Side-chain replacements in a minibinder against an ArsR-type protein

The starting design is a helical minibinder of 86 residues, modelled with its first two helices lying against an HTH arsR-type domain-containing protein from Ardenticatena maritima. All structures and effects on binding described here come from computational prediction, and none was measured in a laboratory.

Target sequence: MTTQAPFHDIPTEERDRIQRAFNTFAQWDILTALSESSSSVMSAVMLAHYTARRFAHIEQALDTLVGCGAVEMLVDEKEQVLYRLTRDEATRQLILHILAACTDWAFRKRLVQWIFYHQATSGVQETVSGESS

Starting binder sequence: GRSARERRRERREYEDEFQEGAARILALMIRAGFSEEEIEEILDEITEFYSRGFPRPRNPREAYREMVRFLARAYRRVLRRLRRRA

Predicted complex (target, then binder):
């Protein structure tokens, strides 16, 4: 049960997509930041400042969020890279639902547990062992 | 004036260090083949510490010591169980 995210009420196909969107604390923070200004787009630099997170962590989180379809990358005419929540209404509403559900303590704790578990399992998959502890 | 953003970044650094330490402990348990119940026990403790530790920083040094002590206790518990299994 520890391997299962707290999204039992979501159909399996949507669940897999949404789980990947909430695999790290950085991803969670990015989704929150973008949801608080639903019509705004933000650069990776703006997101790093807004979340107070390392730029490299924001870049990695954005790659994952774009890859799973939770966030859209925009490239404007000046070749600036900006990000926003997906325009796919179904996915966007699921993200907003999960963010709202985090005001419930039980749900929030399960999401935190999921993120810690995911981080631990990702470390186990490394080709070169992380022998420095 | 106030360095609210600077305090937020310091808190993020605490969070990052805790997350890395906790992930290493859990990864060790997974690699060693601990049962899901054993992993869940440690995960519950990690999550509870994480949830409580951040709303109430006393001072940076005390908060850091509490974090290190927690991680050391958890790690030692895992090592004890691993030793008994070997």
């Amino acid at each position: 049960m520890t391997t299962q995210a707290p999204f039992h009420d979501i159909p399996t196909e949507e669940r897999d997509r949404i789980q990947r969107a909430f695999n790290t604390f950085a991803q969670w923070d990015i989704l929150t930041a973008l949801s608080e200004s639903s019509s705004s787009v933000m650069s990776a630099v703006m997101l790093a400042h807004y979340t107070a997170r390392r730029f490299a962590h924001i870049e990695q989180a954005l790659d994952t969020l774009v890859g799973c379809g939770a966030v859209e990358m925009l490239v404007d005419e000046k070749e600036q890279v900006l990000y926003r929540l997906t325009r796919d209404e179904a996915t966007r509403q699921l993200i907003l639902h999960i963010l709202a559900a985090c005001t419930d303590w039980a749900f929030r704790k399960r999401l935190v547990q999921w993120i810690f578990y995911h981080q631990a399992t990702s470390g186990v998959q490394e080709t070169v062992s992380g022998e420095s502890s | 004036g106030r360095s609210a953003r600077e305090r937020r970044r310091e808190r993020r650094e605490y969070e990052d260090e805790f997350q890395e330490g906790a992930a290493r402990i859990l990864a060790l348990m997974i690699r060693a083949g601990f049962s899901e119940e054993e992993i869940e026990e440690i995960l519950d403790e990690i999550t509870e510490f994480y949830s409580r530790g951040f709303p109430r920083p006393r001072n940076p040094r005390e908060a850091y010591r509490e974090m290190v002590r927690f991680l050391a206790r958890a790690y030692r518990r895992v090592l004890r169980r691993l030793r008994r299994r070997a």

Early in helix 1, binder R8 and R12 form hydrogen bonds to the target backbone, while R12 and D16 form salt bridges with target D29 and R53, respectively. Further along, binder F18, Q19, A22 and L26 join I46 and Y50 of helix 2 around target F116. Binder I30 reaches target V124, T47 lies against target K109, V112 and Q113, and E40 meets target T2. Each step alters the template, meaning the best design so far.

Step 1 makes the replacement A23V in helix 1, where the alanine touches target Q119. Predicted binding is improved, and the variant becomes the template. The valine keeps Q119 and also reaches target A120, while binder I30 gains contact with target T121. The larger nonpolar side chain probably fills space that alanine leaves open.

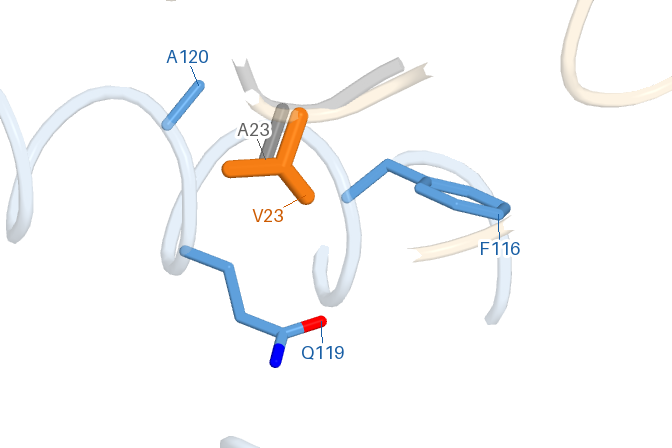
A23V beside target F116, Q119 and A120, with the old side chain in gray, the new one in orange and target residues in blue. Throughout, dashed lines are the polar contacts of just the one model drawn; the text goes by what most predictions agree on, which may be fewer bonds.

In step 2, Y50D replaces a binder tyrosine in helix 2 that rests against target F25, V112 and F116. Computed binding goes down, so the tyrosine stays. Aspartate retains only F116, and binder F18 loses its own contact with that ring. A short, charged side chain seems a poor substitute for an aromatic ring on this hydrophobic patch.

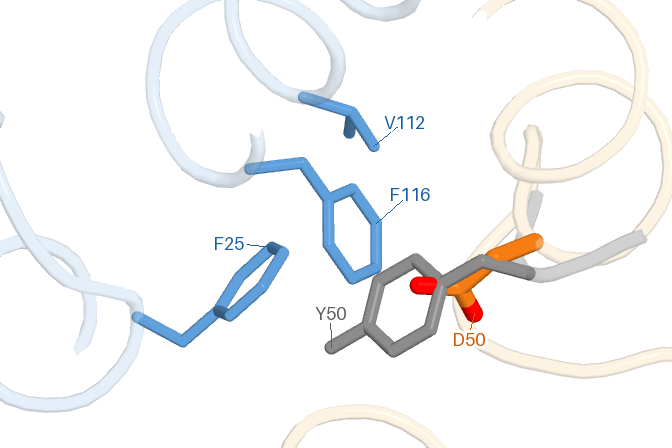
Binder Y50D with target F25, V112 and F116.

Step 3 tests L43Y at a helix 2 leucine lying against target Q113 and Y117. The result is a large predicted loss, and the template is kept. The variant cannot be placed reliably on the target, so its contacts are unknown. The tyrosine ring may be too bulky for the space that leucine occupies.

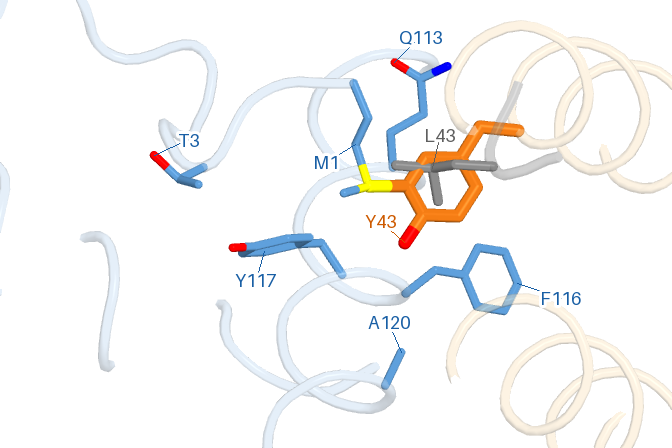
L43Y among target residues including Q113, F116 and Y117.

Step 4 combines L26E and E48H. Binder L26 touches target F116 and A120 from helix 1, and E48 in helix 2 forms a salt bridge with target K109. Predicted binding is greatly reduced, and neither replacement is retained. No dependable arrangement of the complex emerges. Either the new charge at a nonpolar site or the removal of the salt bridge could be responsible, and this step alone cannot separate them.

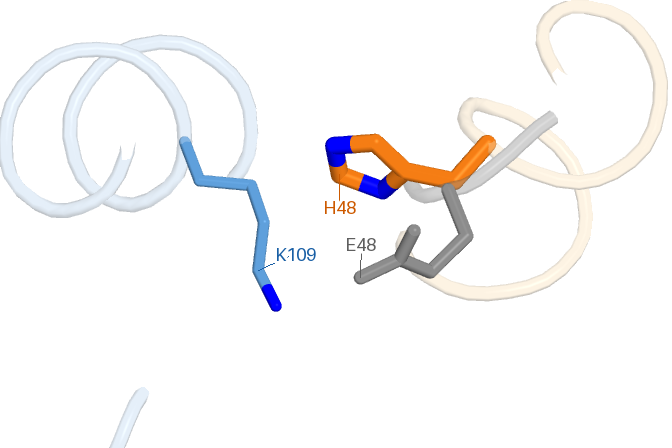
E48H and target K109, with the variant laid onto the template's pose.

Step 5 applies L26E alone, again replacing the leucine next to target F116 and A120. Computed binding goes down sharply, and the leucine remains. The binder's placement is once more uncertain, plausibly because burying a carboxylate against nonpolar groups is costly. L26E is thus enough to produce a loss like that of step 4, though the effect of E48H remains unknown.

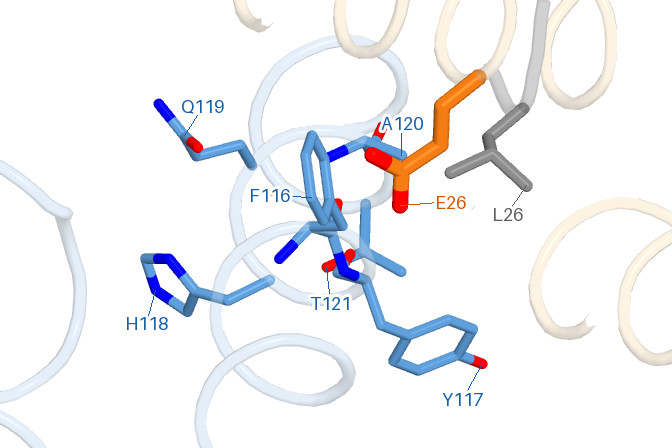
L26E laid onto the template's pose, beside target residues F116 through T121.

In step 6, P55I alters a binder loop residue that has no consistent contact with the target. Predicted binding is essentially unchanged, and the proline is kept. The isoleucine reaches target W105, binder R5 forms a hydrogen bond to target H49, and binder E36 and I39 meet target M1. These added contacts bring no evident benefit, perhaps because they lie at the rim of the interface.

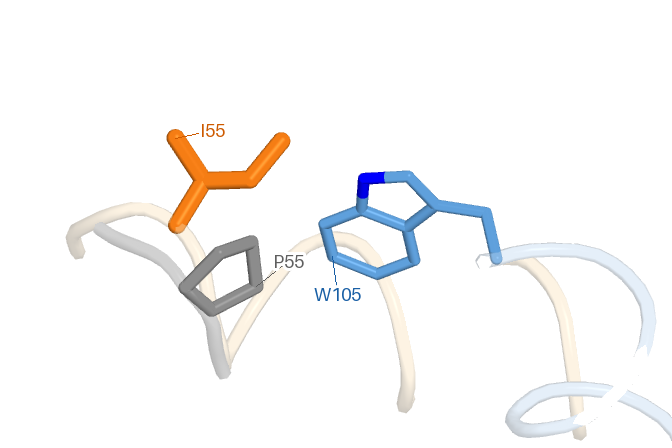
P55I next to target W105.

Step 7 introduces V23W and I30W together in helix 1. The valine touches target Q119 and A120, and the isoleucine touches target A120, T121 and V124. The pair is expected to hurt binding severely and is dropped. The prediction yields no trustworthy pose. There is probably too little room for both indole rings against this target helix, although neither can be blamed individually.

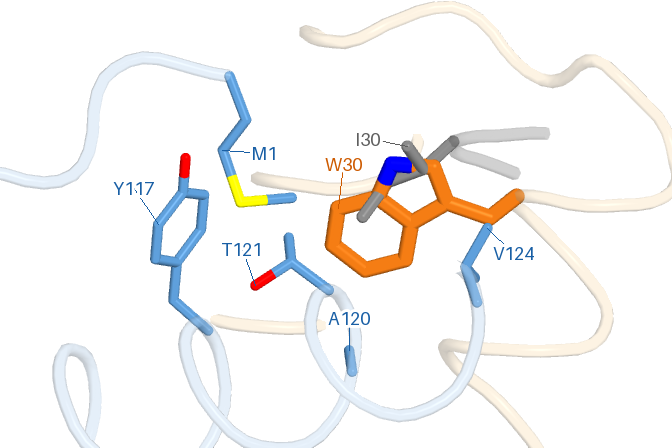
I30W with target M1, Y117, A120, T121 and V124.

Step 8 returns to the leucine beside target Q113 and Y117 with L43M. This brings a predicted loss, and the template stands. Methionine touches the same residues, but binder L26 loses target A120, binder I30 loses target T121, and the salt bridge to target K109 passes from binder E48 to D44. Taken with L43Y, this suggests that leucine's compact, branched shape seats the helices better than a longer chain or a ring.

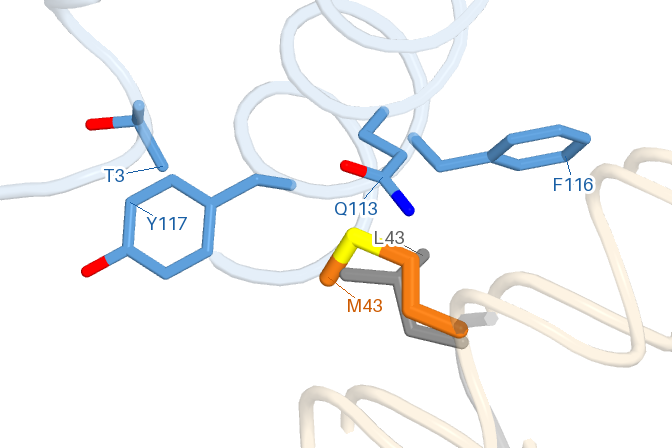
L43M with target T3, Q113, F116 and Y117.

In step 9, I30L exchanges the isoleucine on target A120, T121 and V124 for its isomer. Computed binding stays about level, so isoleucine is retained. Leucine contacts the same target residues, which suggests that either aliphatic shape can cover this surface.

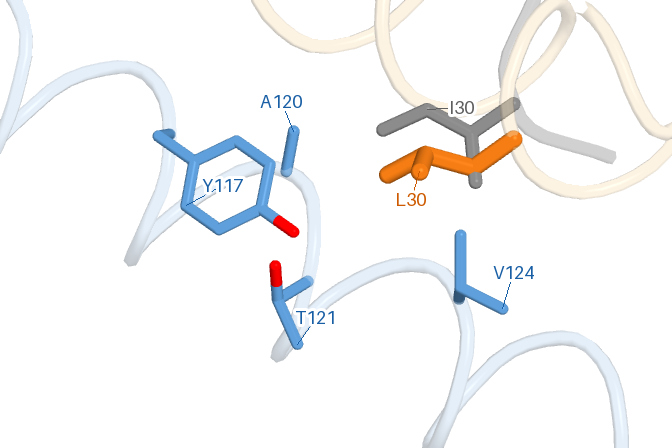
I30L facing target Y117, A120, T121 and V124.

Step 10 makes the opposite exchange, L26I, at the leucine that touches target F116 and A120. Predicted binding is reduced, and the replacement is set aside. Isoleucine keeps A120, which binder A27 now also touches, but it no longer meets F116. Branching closer to the backbone probably leaves it less able to reach the ring.

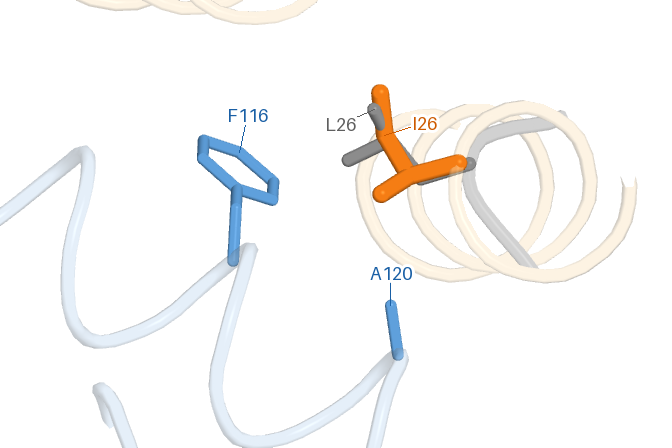
L26I beside target F116 and A120.

Step 11 tests S51L in helix 2, where the serine touches target W105. There is a predicted gain, and this variant becomes the template. Leucine spans target W105, R108 and K109. Elsewhere, binder A27 takes over from L26 on target A120, E40 touches target T2, and D44 forms a salt bridge with target K109. The tryptophan ring and the hydrocarbon stems of arginine and lysine likely offer a nonpolar surface that leucine covers better than serine.

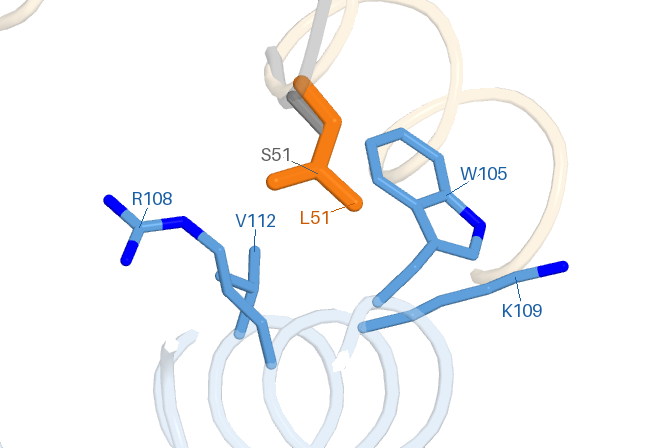
S51L with target W105, R108, K109 and V112.

Step 12 pairs Q19E with I46Y. Binder Q19 lies against target F25 and F116, and I46 meets F116 from the other helix. Computed binding goes down steeply, and both are discarded. The glutamate keeps F25 and forms a salt bridge with target R53 but leaves F116, which the tyrosine only grazes. Poorer packing around F116 may outweigh the new contacts, which include binder L43 on that ring and a salt bridge from binder E20 to target R54. The share of each replacement is unresolved.

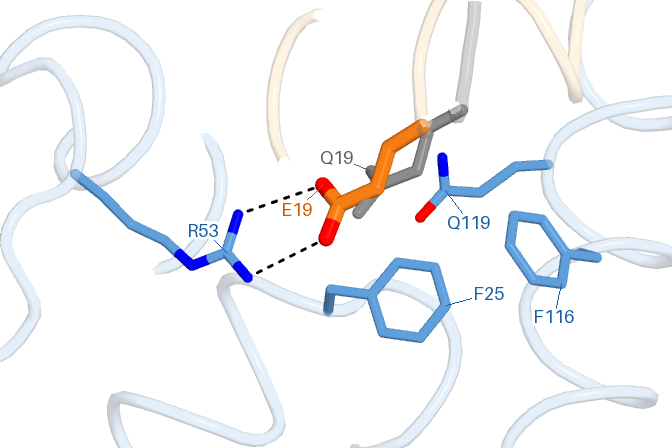
Q19E with target F25, R53, F116 and Q119.

In step 13, R9T and L26Y change a helix 1 arginine that just brushes target A52 and the leucine resting on target F116. A large predicted loss follows, leaving the template as it is. Threonine remains marginal, while tyrosine contacts target F116, Y117 and A120 and forms a hydrogen bond to target T3. However, binder F18 and Q19 lose F116, and binder I30 loses A120. The larger ring may displace its neighbours, though a contribution from R9T cannot be excluded.

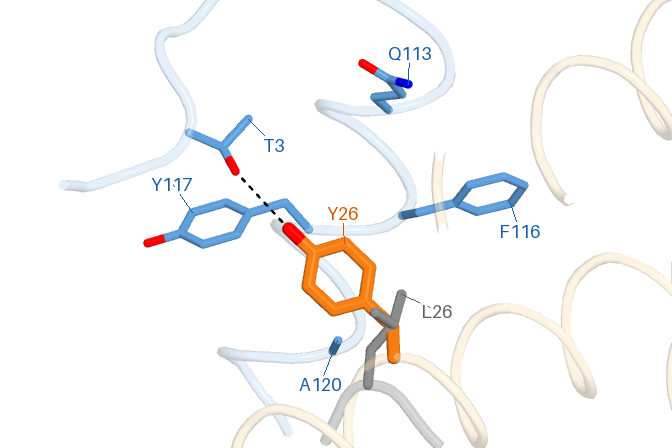
L26Y among target T3, Q113, F116, Y117 and A120.

Step 14 combines Q19V and D44R. The glutamine touches target F25 and F116, while the helix 2 aspartate has a salt bridge with target K109 and a hydrogen bond to target Q113. Computed binding goes up, and both replacements enter the template. Valine keeps contact with the phenylalanines, whereas arginine only skims Q113. Binder E15 gains a salt bridge with target R53, and binder E48 eases away from K109. A nonpolar side chain plausibly suits the aromatic patch better than an amide, but the gain cannot be assigned to either replacement alone.

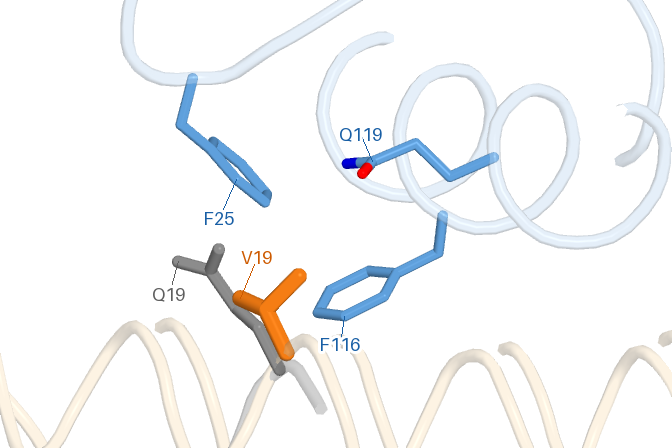
Q19V beside target F25, F116 and Q119.

Step 15 enlarges that valine, which sits on target F25 and F116, through V19I. Predicted binding is about the same, and valine stays. Isoleucine meets the same rings, so its extra carbon appears to be accommodated without adding useful packing.

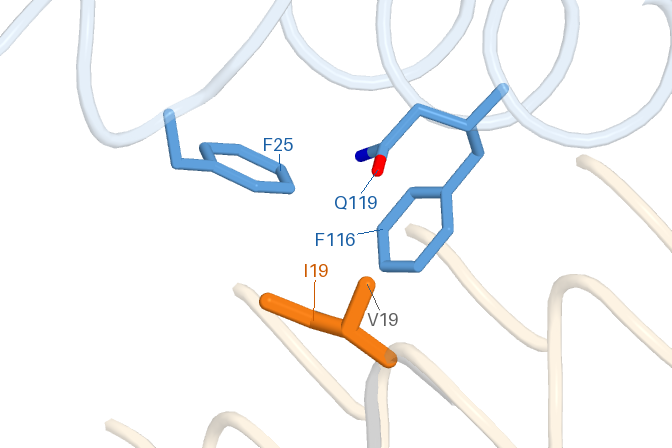
V19I with target F25, F116 and Q119.

In step 16, D16Q removes the charge from a helix 1 residue paired with target R53. Computed binding holds roughly steady, and the template is kept. The glutamine lies against target H57 instead, while binder R5 touches target H49 and E40 touches target T3. The original salt bridge may be dispensable because binder E15 also pairs with R53.

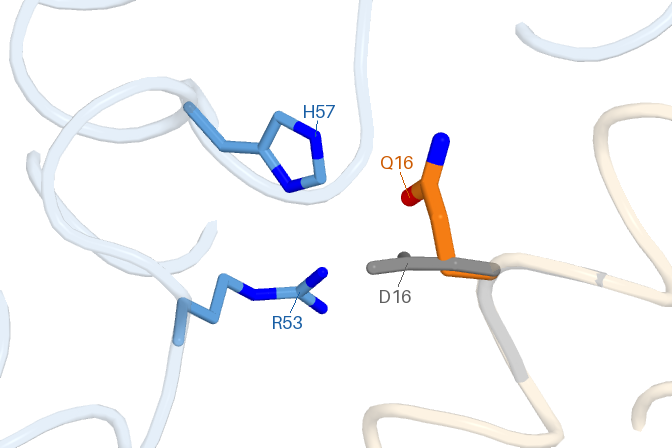
D16Q near target R53 and H57.

Step 17 tests E48N at a glutamate that now makes only glancing contact with target K109. The replacement is expected neither to help nor to hurt, and it is not carried forward. Asparagine forms a hydrogen bond to K109, and binder R5 and E40 again pick up target H49 and T3. A hydrogen bond to a flexible lysine probably offers little over bonding to water.

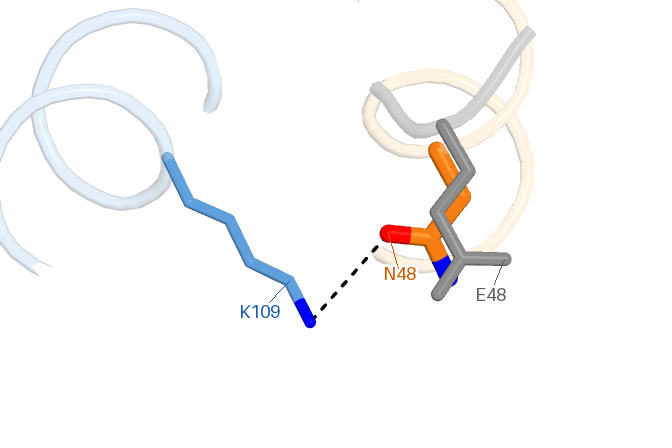
E48N next to target K109.

Step 18 makes A4P near the start of helix 1 and P60A in helix 3, at positions with no persistent target contact. Predicted binding is effectively unchanged, and neither is adopted. The new residues also stay clear of the target, which likely explains the lack of effect.

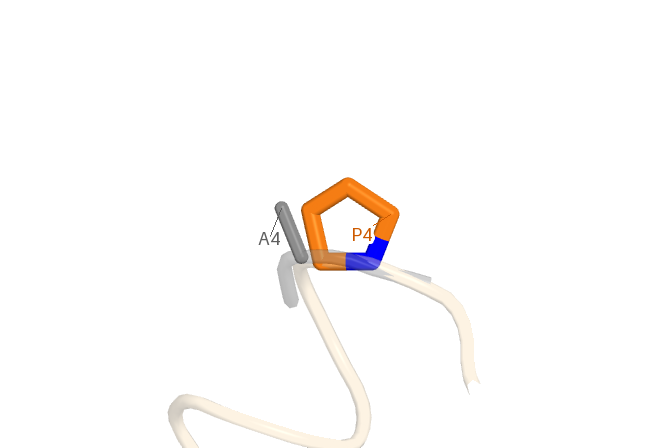
A4P, with no target residue close enough to be drawn.

In step 19, E40T shortens a helix 2 glutamate that lies against target T2 and forms hydrogen bonds to both its side chain and its backbone. The outcome is a large predicted loss, so glutamate is retained. Threonine makes no lasting contact, and the binder shifts: R8 loses target A52, E15 loses its salt bridge with target R53, and I30 loses target V124. The glutamate's reach to the target's N-terminus may therefore help hold the whole binder in position.

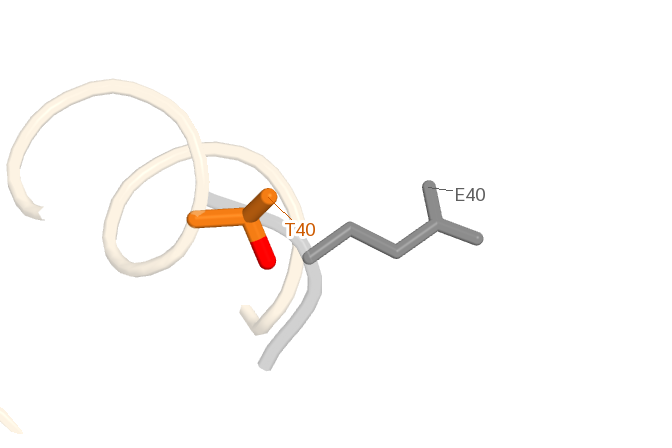
E40T, with the earlier binder laid onto the new pose and no target residue close enough to be drawn.

The best design overall is the template from step 14, which carries Q19V, A23V, D44R and S51L. Its predicted binding is greatly improved over the starting design, and its interface is modelled with confidence.

Final binder sequence: GRSARERRRERREYEDEFVEGAVRILALMIRAGFSEEEIEEILREITEFYLRGFPRPRNPREAYREMVRFLARAYRRVLRRLRRRA

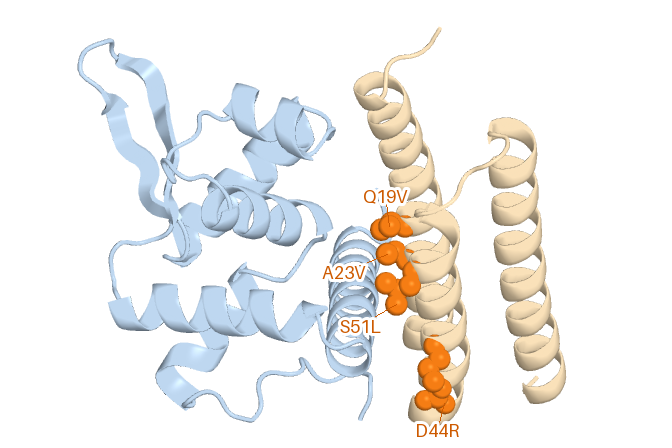
The final complex, with the target in pale blue, the binder in pale orange and side chains that differ from the start as orange spheres.

For this target, the predictions favor a closely fitted hydrophobic surface around F116 and neighbouring F25 and V112, supplied by binder F18, V19, A22, L26, L43, I46, T47 and Y50. Leucine is preferred at binder positions 26 and 43 over every alternative tried, and tyrosine over aspartate at 50, while valine and isoleucine serve about equally at 19. Moderate aliphatic side chains suit the flanks: valine at 23 against target Q119 and A120, isoleucine or leucine at 30 against target T121 and V124, and leucine at 51 across target W105, R108 and K109.

Among polar contacts, the predictions favor keeping binder E40 on target T2. Binder R8, R12 and E15 engage the region around target D29, A52 and R53, although their importance is untested, and binder positions 16 and 48 each accept a neutral amide. The predictions argue against acidic residues at binder positions 26 and 50, and against new bulky aromatics in the closely packed centre, where every variant containing one shows a large loss, though most also carry a second replacement. Extra contacts at the rim are not in themselves expected to help, and those gained at the expense of packing around target F116 tend to accompany a predicted loss.